Biochemist: A tryptophan sits on a helix among glutamates at this site on the target, a DUF433 domain-containing protein. The binder is a nanobody, and both chains are numbered sequentially, without an antibody scheme.

The target sequence is: MTTAVDIGTLIVRTPGTCGGRPRIAETRITVENIAIDFNAGLTPEQIIDEKPHLTLAQIYGALAYYYANKDQIDADIAAENAEWERLEAEYMVGKVS

The starting binder is: QVQLQESGGGLVQPGGSLRLSCAASGKTSGLFSENWVRQAPGEGREWVSSIKSYGGSTYYADSVKGRFTIARDNVKNTLYLLMDSLKSDDTAVYYCARLVFIIDGDLTIEDSWGQGTQVTVSS

The two are predicted to dock like this:
Amino acid sequence: MTTAVDIGTLIVRTPGTCGGRPRIAETRITVENIAIDFNAGLTPEQIIDEKPHLTLAQIYGALAYYYANKDQIDADIAAENAEWERLEAEYMVGKVS
Amino acid sequence: QVQLQESGGGLVQPGGSLRLSCAASGKTSGLFSENWVRQAPGEGREWVSSIKSYGGSTYYADSVKGRFTIARDNVKNTLYLLMDSLKSDDTAVYYCARLVFIIDGDLTIEDSWGQGTQVTVSS
Repeated sequence: MTTAVDIGTLIVRTPGTCGGRPRIAETRITVENIAIDFNAGLTPEQIIDEKPHLTLAQIYGALAYYYANKDQIDADIAAENAEWERLEAEYMVGKVS
Repeated sequence: QVQLQESGGGLVQPGGSLRLSCAASGKTSGLFSENWVRQAPGEGREWVSSIKSYGGSTYYADSVKGRFTIARDNVKNTLYLLMDSLKSDDTAVYYCARLVFIIDGDLTIEDSWGQGTQVTVSS
């Protein structure tokens, strides 16, 4: 029996999971993760090569969600990167002399 | 857990060039940095260069600026260090490391390190 997929269910937000960020349903892969990979030049097919548990439908669903919410998601990534850079500097000092 | 493997080290004369490679396996999503760190005999580890997953920004220690170039091939999941104008002071074991920013409740960093590749600069 073939059942049509409701594409509205591919991306979910769950309080307490991945910080409430939009993610691919049934996974811990966020829309942000897919957007970062895509903006780094990976095609959806190349992203699947590294995440073989995902389908192209899920990747394109994440990208559609990203582009529908682009300003907010881009701002969230930038804010996370700024905090990342601060924490990384402290972390690396502990790993080198 | 990402597995990292360096290659491309060797013996070179002062003024020479080498290209180091670091092949990564495993996931490459999210915010991470890739780093070259070196350790000369009897010394602590010295950070050399970094490249960020977000924006592709590159950073260098003052001791290597203008001589070394870090680059990443996202398709091959491979990090490179192009080393030019090598000096005896560059002799060290060179390690690649990936630092991944984890946001899952708490903010944490996970690191992965390669086993290193020897670079020897001598006349």

Structural biologist: The structures and binding effects here, however plausible, are all computed rather than measured.

Biochemist: The binder's Y54, in CDR2, rests against the target's I77 and N81. Does Y54R reduce predicted affinity?

Structural biologist: Yes, predicted affinity falls sharply. No reliable bound arrangement emerges, so there are no new contacts to interpret. A flexible, charged arginine may be a poor substitute for a ring lying against this helix.

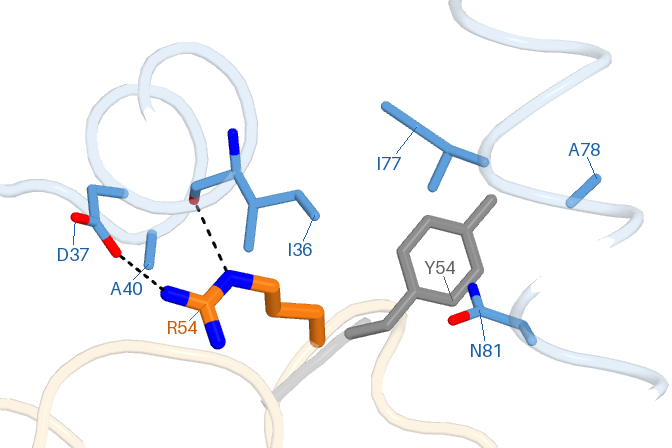
Y54R near target I77 and N81, with the old side chain gray, the new one orange and target residues blue. The close-ups each come from a single predicted structure, whose polar contacts are dashed; the text counts only contacts that most of the models share.

Biochemist: F101, in CDR3, touches the target's E80, L87 and that tryptophan, W84. Does F101Y bring stronger predicted binding than the running best, still the starting design?

Structural biologist: No, modelled binding is about level. Tyrosine keeps only the W84 contact, suggesting that the other two are dispensable here.

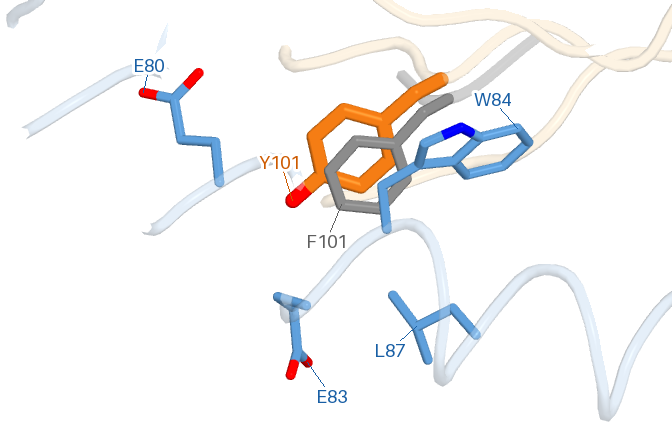
F101Y beside target E80, E83, W84 and L87.

Biochemist: Y59, in CDR2, just grazes the target's E85. Is the Y59H design expected to bind worse?

Structural biologist: No, about equally, by prediction. Histidine makes no lasting contact, and the binder's L99 shifts from target W84 to E88. There was probably little to lose at this peripheral position.

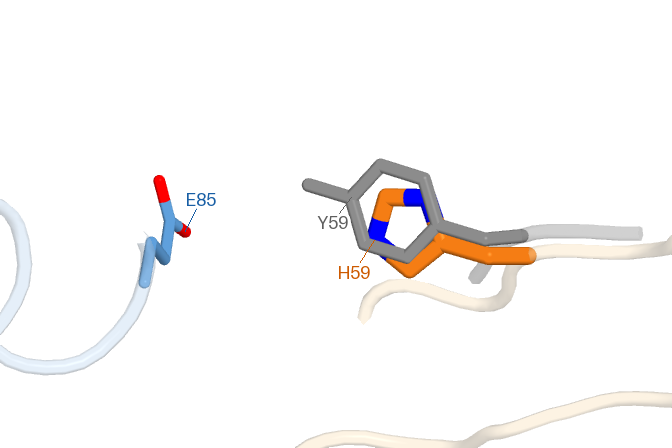
Y59H near target E85.

Biochemist: I109, in CDR3, lies against the target's W84, L87 and Y91. Is I109Y modelled as worse at binding than the running best?

Structural biologist: Yes, it is predicted to be worse. Tyrosine touches only Y91, and although some contacts appear elsewhere, others go, including binder W113 against target K95. The long ring likely fits this hydrophobic patch less well than compact isoleucine.

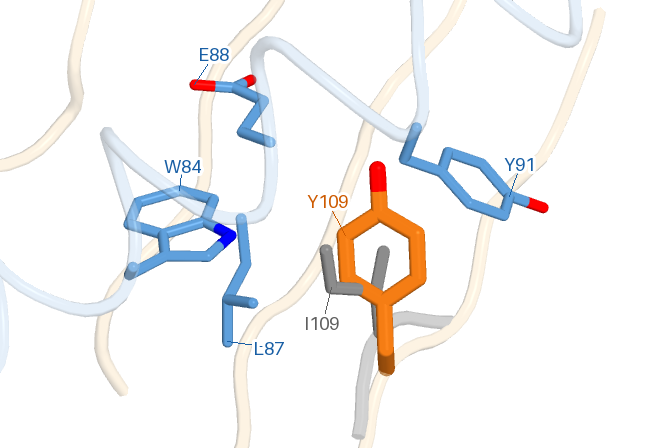
I109Y with target W84, L87, E88 and Y91.

Biochemist: Back to the binder's F101, against target E80, W84 and L87. Is weaker binding predicted for F101R?

Structural biologist: No, comparable binding is expected. Arginine still touches W84 and forms a salt bridge with E80, but leaves L87. Elsewhere, a hydrogen bond to target D37 appears and one to the backbone of target A40 disappears. Gains and losses may cancel.

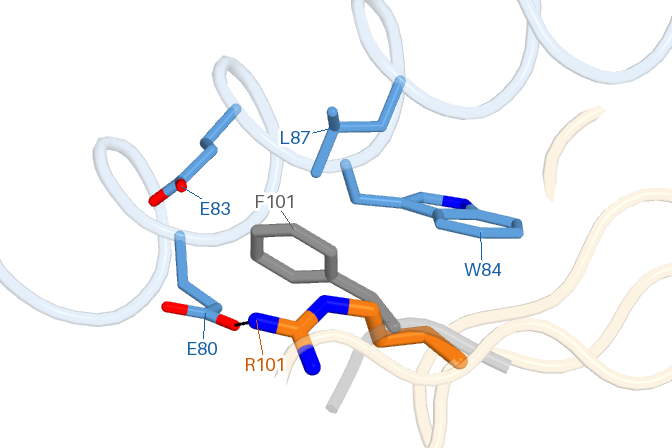
F101R beside target E80, E83, W84 and L87.

Biochemist: L31, in CDR1, nestles among the target's I36, E80, N81 and W84. Is predicted binding lost with L31I?

Structural biologist: Yes, computed binding declines. Isoleucine keeps I36 and W84 but misses E80 and N81. It branches closer to the backbone than leucine, so shape seems to matter even when size is unchanged.

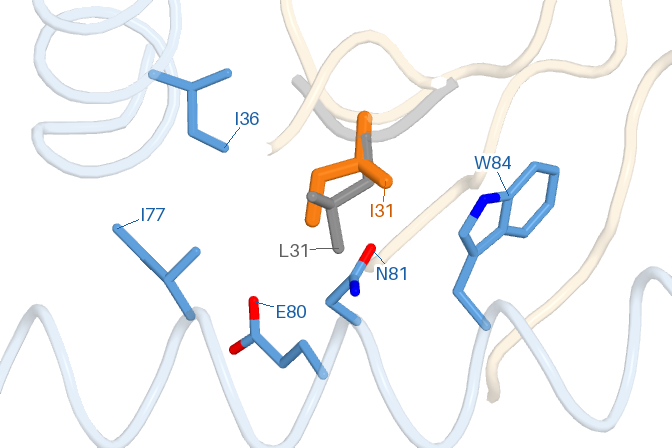
L31I among target I36, E80, N81 and W84.

Biochemist: D111, in CDR3, sits against target Y91, hydrogen-bonds to it and forms a salt bridge with target K95. Does D111F reduce computed affinity?

Structural biologist: Yes, affinity is predicted to decrease. Phenylalanine touches the target's Y91, M92 and K95 but can make neither polar bond. The added nonpolar surface apparently fails to repay that loss.

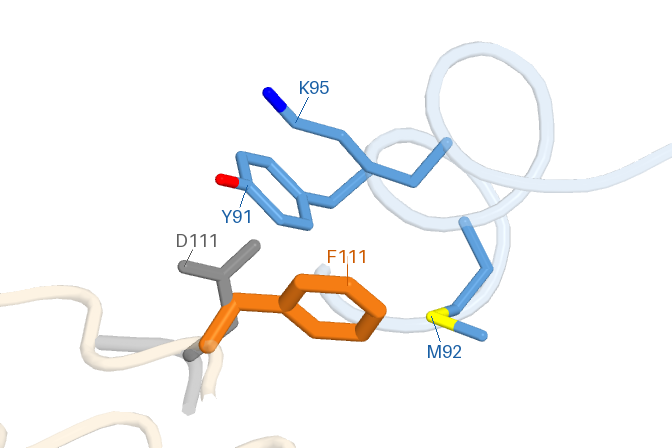
D111F with target Y91, M92 and K95.

Biochemist: S33, in CDR1, hydrogen-bonds to target E88, while I103, in CDR3, touches target E80. Are S33D and I103V together predicted to strengthen binding?

Structural biologist: No, modelled binding weakens. Aspartate meets the target's W84 and E88, bringing two negative charges close, and valine contacts target R21 instead of E80. Repulsion is a plausible cause, but either change could contribute.

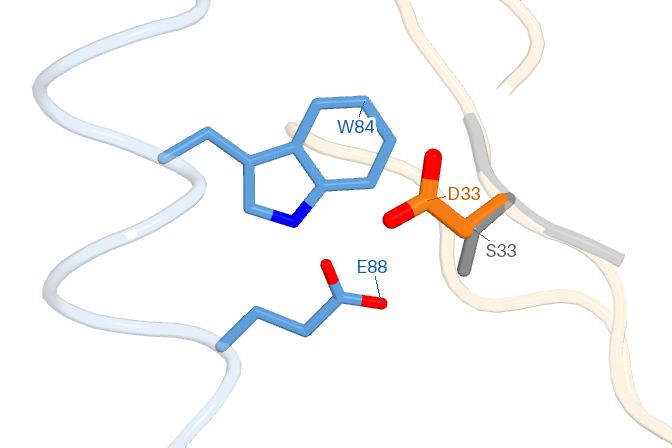
S33D beside target W84 and E88.

Biochemist: S53, in CDR2, has no stable contact, and the binder's F101 still meets target E80, W84 and L87. Is a design with S53N and F101L expected to bind worse?

Structural biologist: No, better, according to the prediction, so both changes enter the running best. Asparagine only brushes target I36, and leucine touches just W84. These contacts do not explain the gain, and neither change can take sole credit.

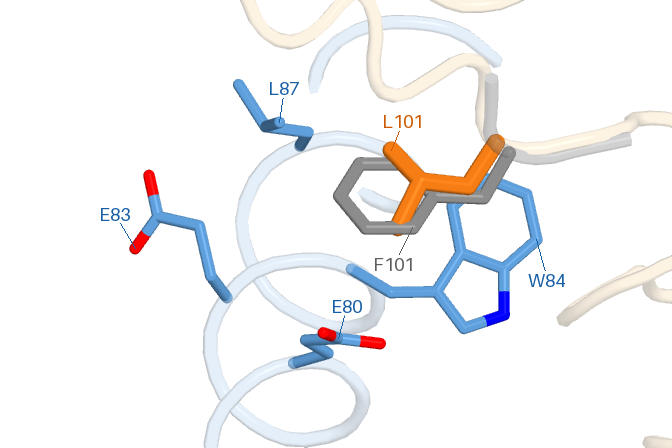
F101L with target E80, E83, W84 and L87.

Biochemist: In that design, the binder's Y54 still rests on target I77 and N81. Is Y54H predicted to be worse at binding than the running best?

Structural biologist: Yes, it is computed to be worse, although histidine keeps both partners. Taken with the arginine result, this suggests that the spot prefers a larger, more hydrophobic ring.

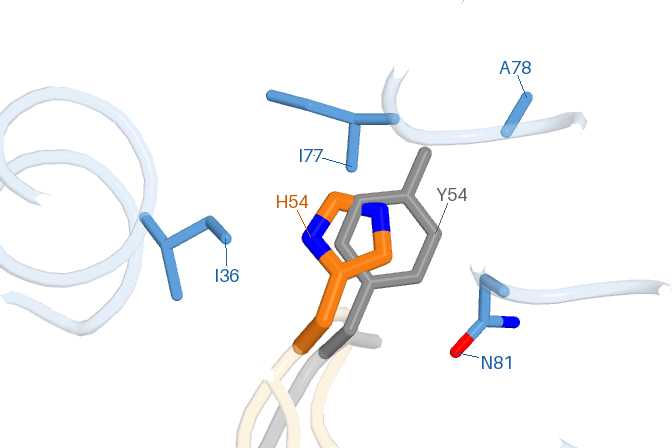
Y54H near target I36, I77, A78 and N81.

Biochemist: S29, in CDR1, lies against target N33. Would S29Q be expected to bind less well than the running best?

Structural biologist: No, similar binding is expected, and serine stays. Glutamine only skims N33, so a longer polar side chain seems to add nothing useful.

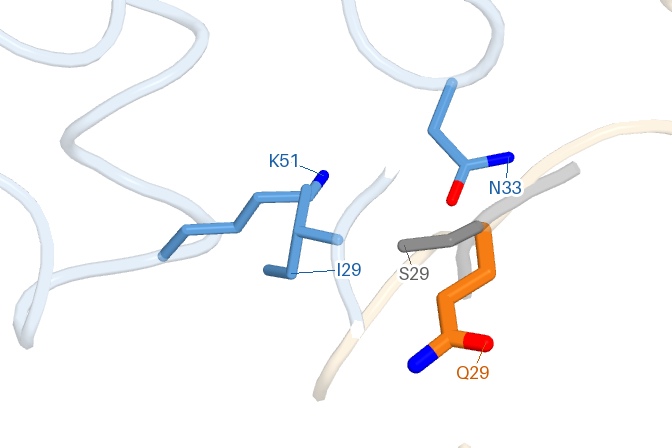
S29Q near target I29, N33 and K51.

Biochemist: E34, also in CDR1, has no consistent contact with the target. Is modelled binding lost with E34D?

Structural biologist: No, predicted binding improves, and E34D joins the running best. Aspartate has no consistent contact either, so the interface offers no explanation. The shorter side chain might influence how the loop sits, but that is conjecture.

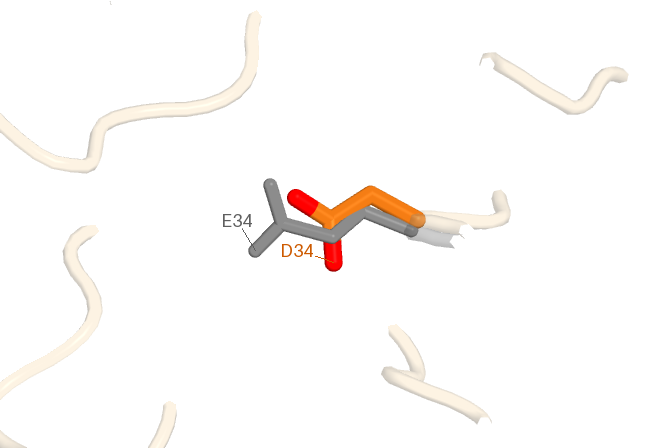
E34D, with no target residue close enough to be drawn.

Biochemist: The binder's Y59 still grazes target E85. Does Y59A reduce predicted affinity?

Structural biologist: No, computed affinity seems steady, and the change is not kept. Alanine makes no lasting contact. As with histidine, the result suggests that this tyrosine contributes little.

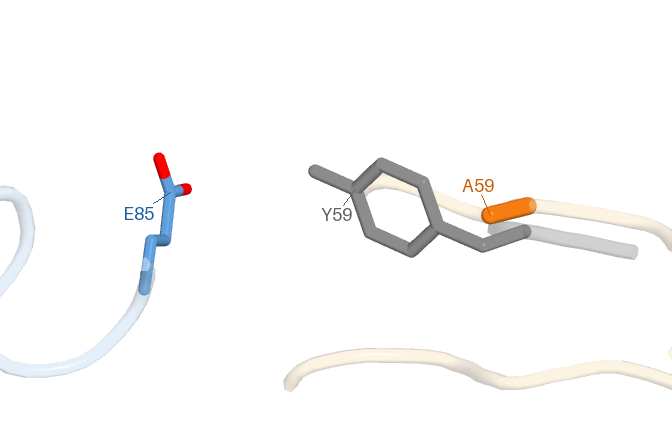
Y59A near target E85.

Biochemist: The binder's S33 has its hydrogen bond to target E88. Does S33V bring stronger computed binding than the running best?

Structural biologist: No, binding is predicted to weaken. Valine lies against the target's W84 and E88 but has no hydroxyl to donate a hydrogen bond. Charged aspartate cannot donate one either, so both results fit a preference for a small donor.

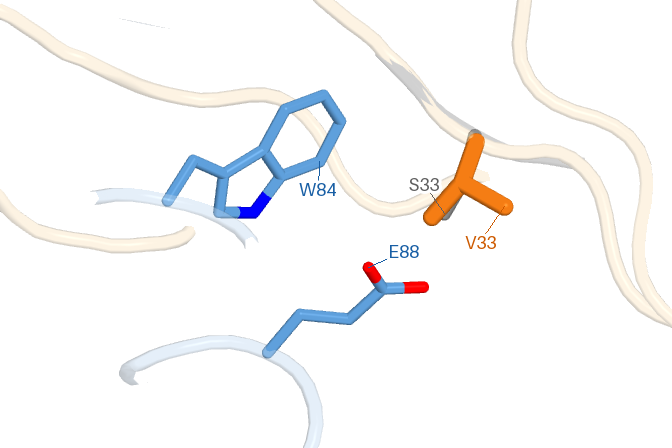
S33V beside target W84 and E88.

Biochemist: In the running best, the binder's S29 touches target N33 and hydrogen-bonds to target K51. Is the S29F design expected to bind worse?

Structural biologist: No, it is modelled to bind better and becomes the running best. The hydrogen bond goes, but the ring settles against the target's I29, N33, I34 and K51. The binder's K27 also leaves target E50 to touch K51 and form a salt bridge with target D37. The ring probably covers nonpolar surface that serine and glutamine leave unused, and the new charge pair may help.

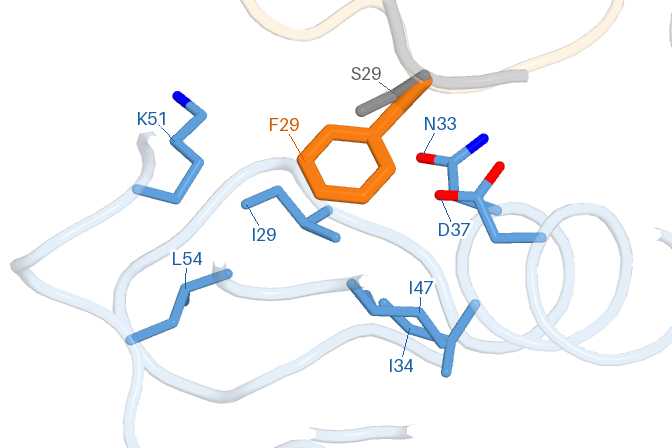
S29F among target I29, N33, I34, D37 and K51.

Biochemist: The binder's F29 now meets target I29, N33, I34 and K51, and its I109 meets target W84, L87, E88 and Y91. Is a design with F29V and I109G computed to be worse at binding than the running best?

Structural biologist: Yes, far worse, by prediction. Valine reaches only N33, glycine makes no stable contact, and the binder's K27, L99 and L107 each lose a contact. Stripping two hydrophobic patches is the likely cause, though the share of each change is unknown.

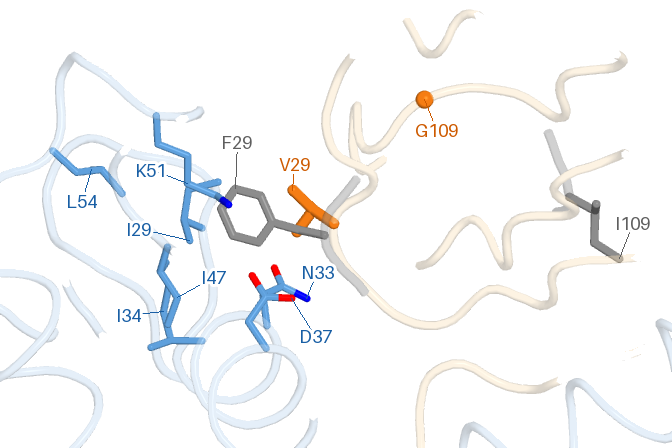
The F29V and I109G design, viewed at target I29, N33, I34 and K51.

Biochemist: Which design is best overall?

Structural biologist: The one carrying S29F, E34D, S53N and F101L. It is predicted to bind far better than the start, with a confidently modelled interface.

Its sequence is: QVQLQESGGGLVQPGGSLRLSCAASGKTFGLFSDNWVRQAPGEGREWVSSIKNYGGSTYYADSVKGRFTIARDNVKNTLYLLMDSLKSDDTAVYYCARLVLIIDGDLTIEDSWGQGTQVTVSS

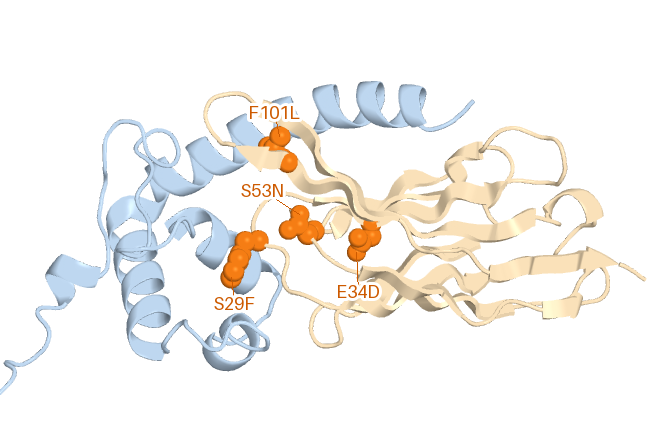
The whole final complex, with the target pale blue, the binder pale orange and the side chains that differ from the start as orange spheres.

Biochemist: What does this target want from a binder?

Structural biologist: The predictions favor well-fitted hydrophobic side chains along the target helix bearing W84. On the binder, that means leucine at 31, isoleucine at 109 and tyrosine at 54, with phenylalanine at 29 covering a second patch around target I29 and I34. They also favor matched polar partners: serine at 33 for target E88, and aspartate at 111 for target Y91 and K95.

Binder positions 59 and 101 look tolerant, though every side chain tried at 101 keeps touching target W84. Aspartate at 34 and the pairing of S53N with F101L are favored for reasons the contacts leave open.

The predictions argue against arginine or histidine at binder position 54, isoleucine at 31, a bulky ring at 109, and shrinking 29 and 109 together. They also discourage trading the polar bonds at 33 or 111 for nonpolar contact, and probably placing a negative charge beside target E88.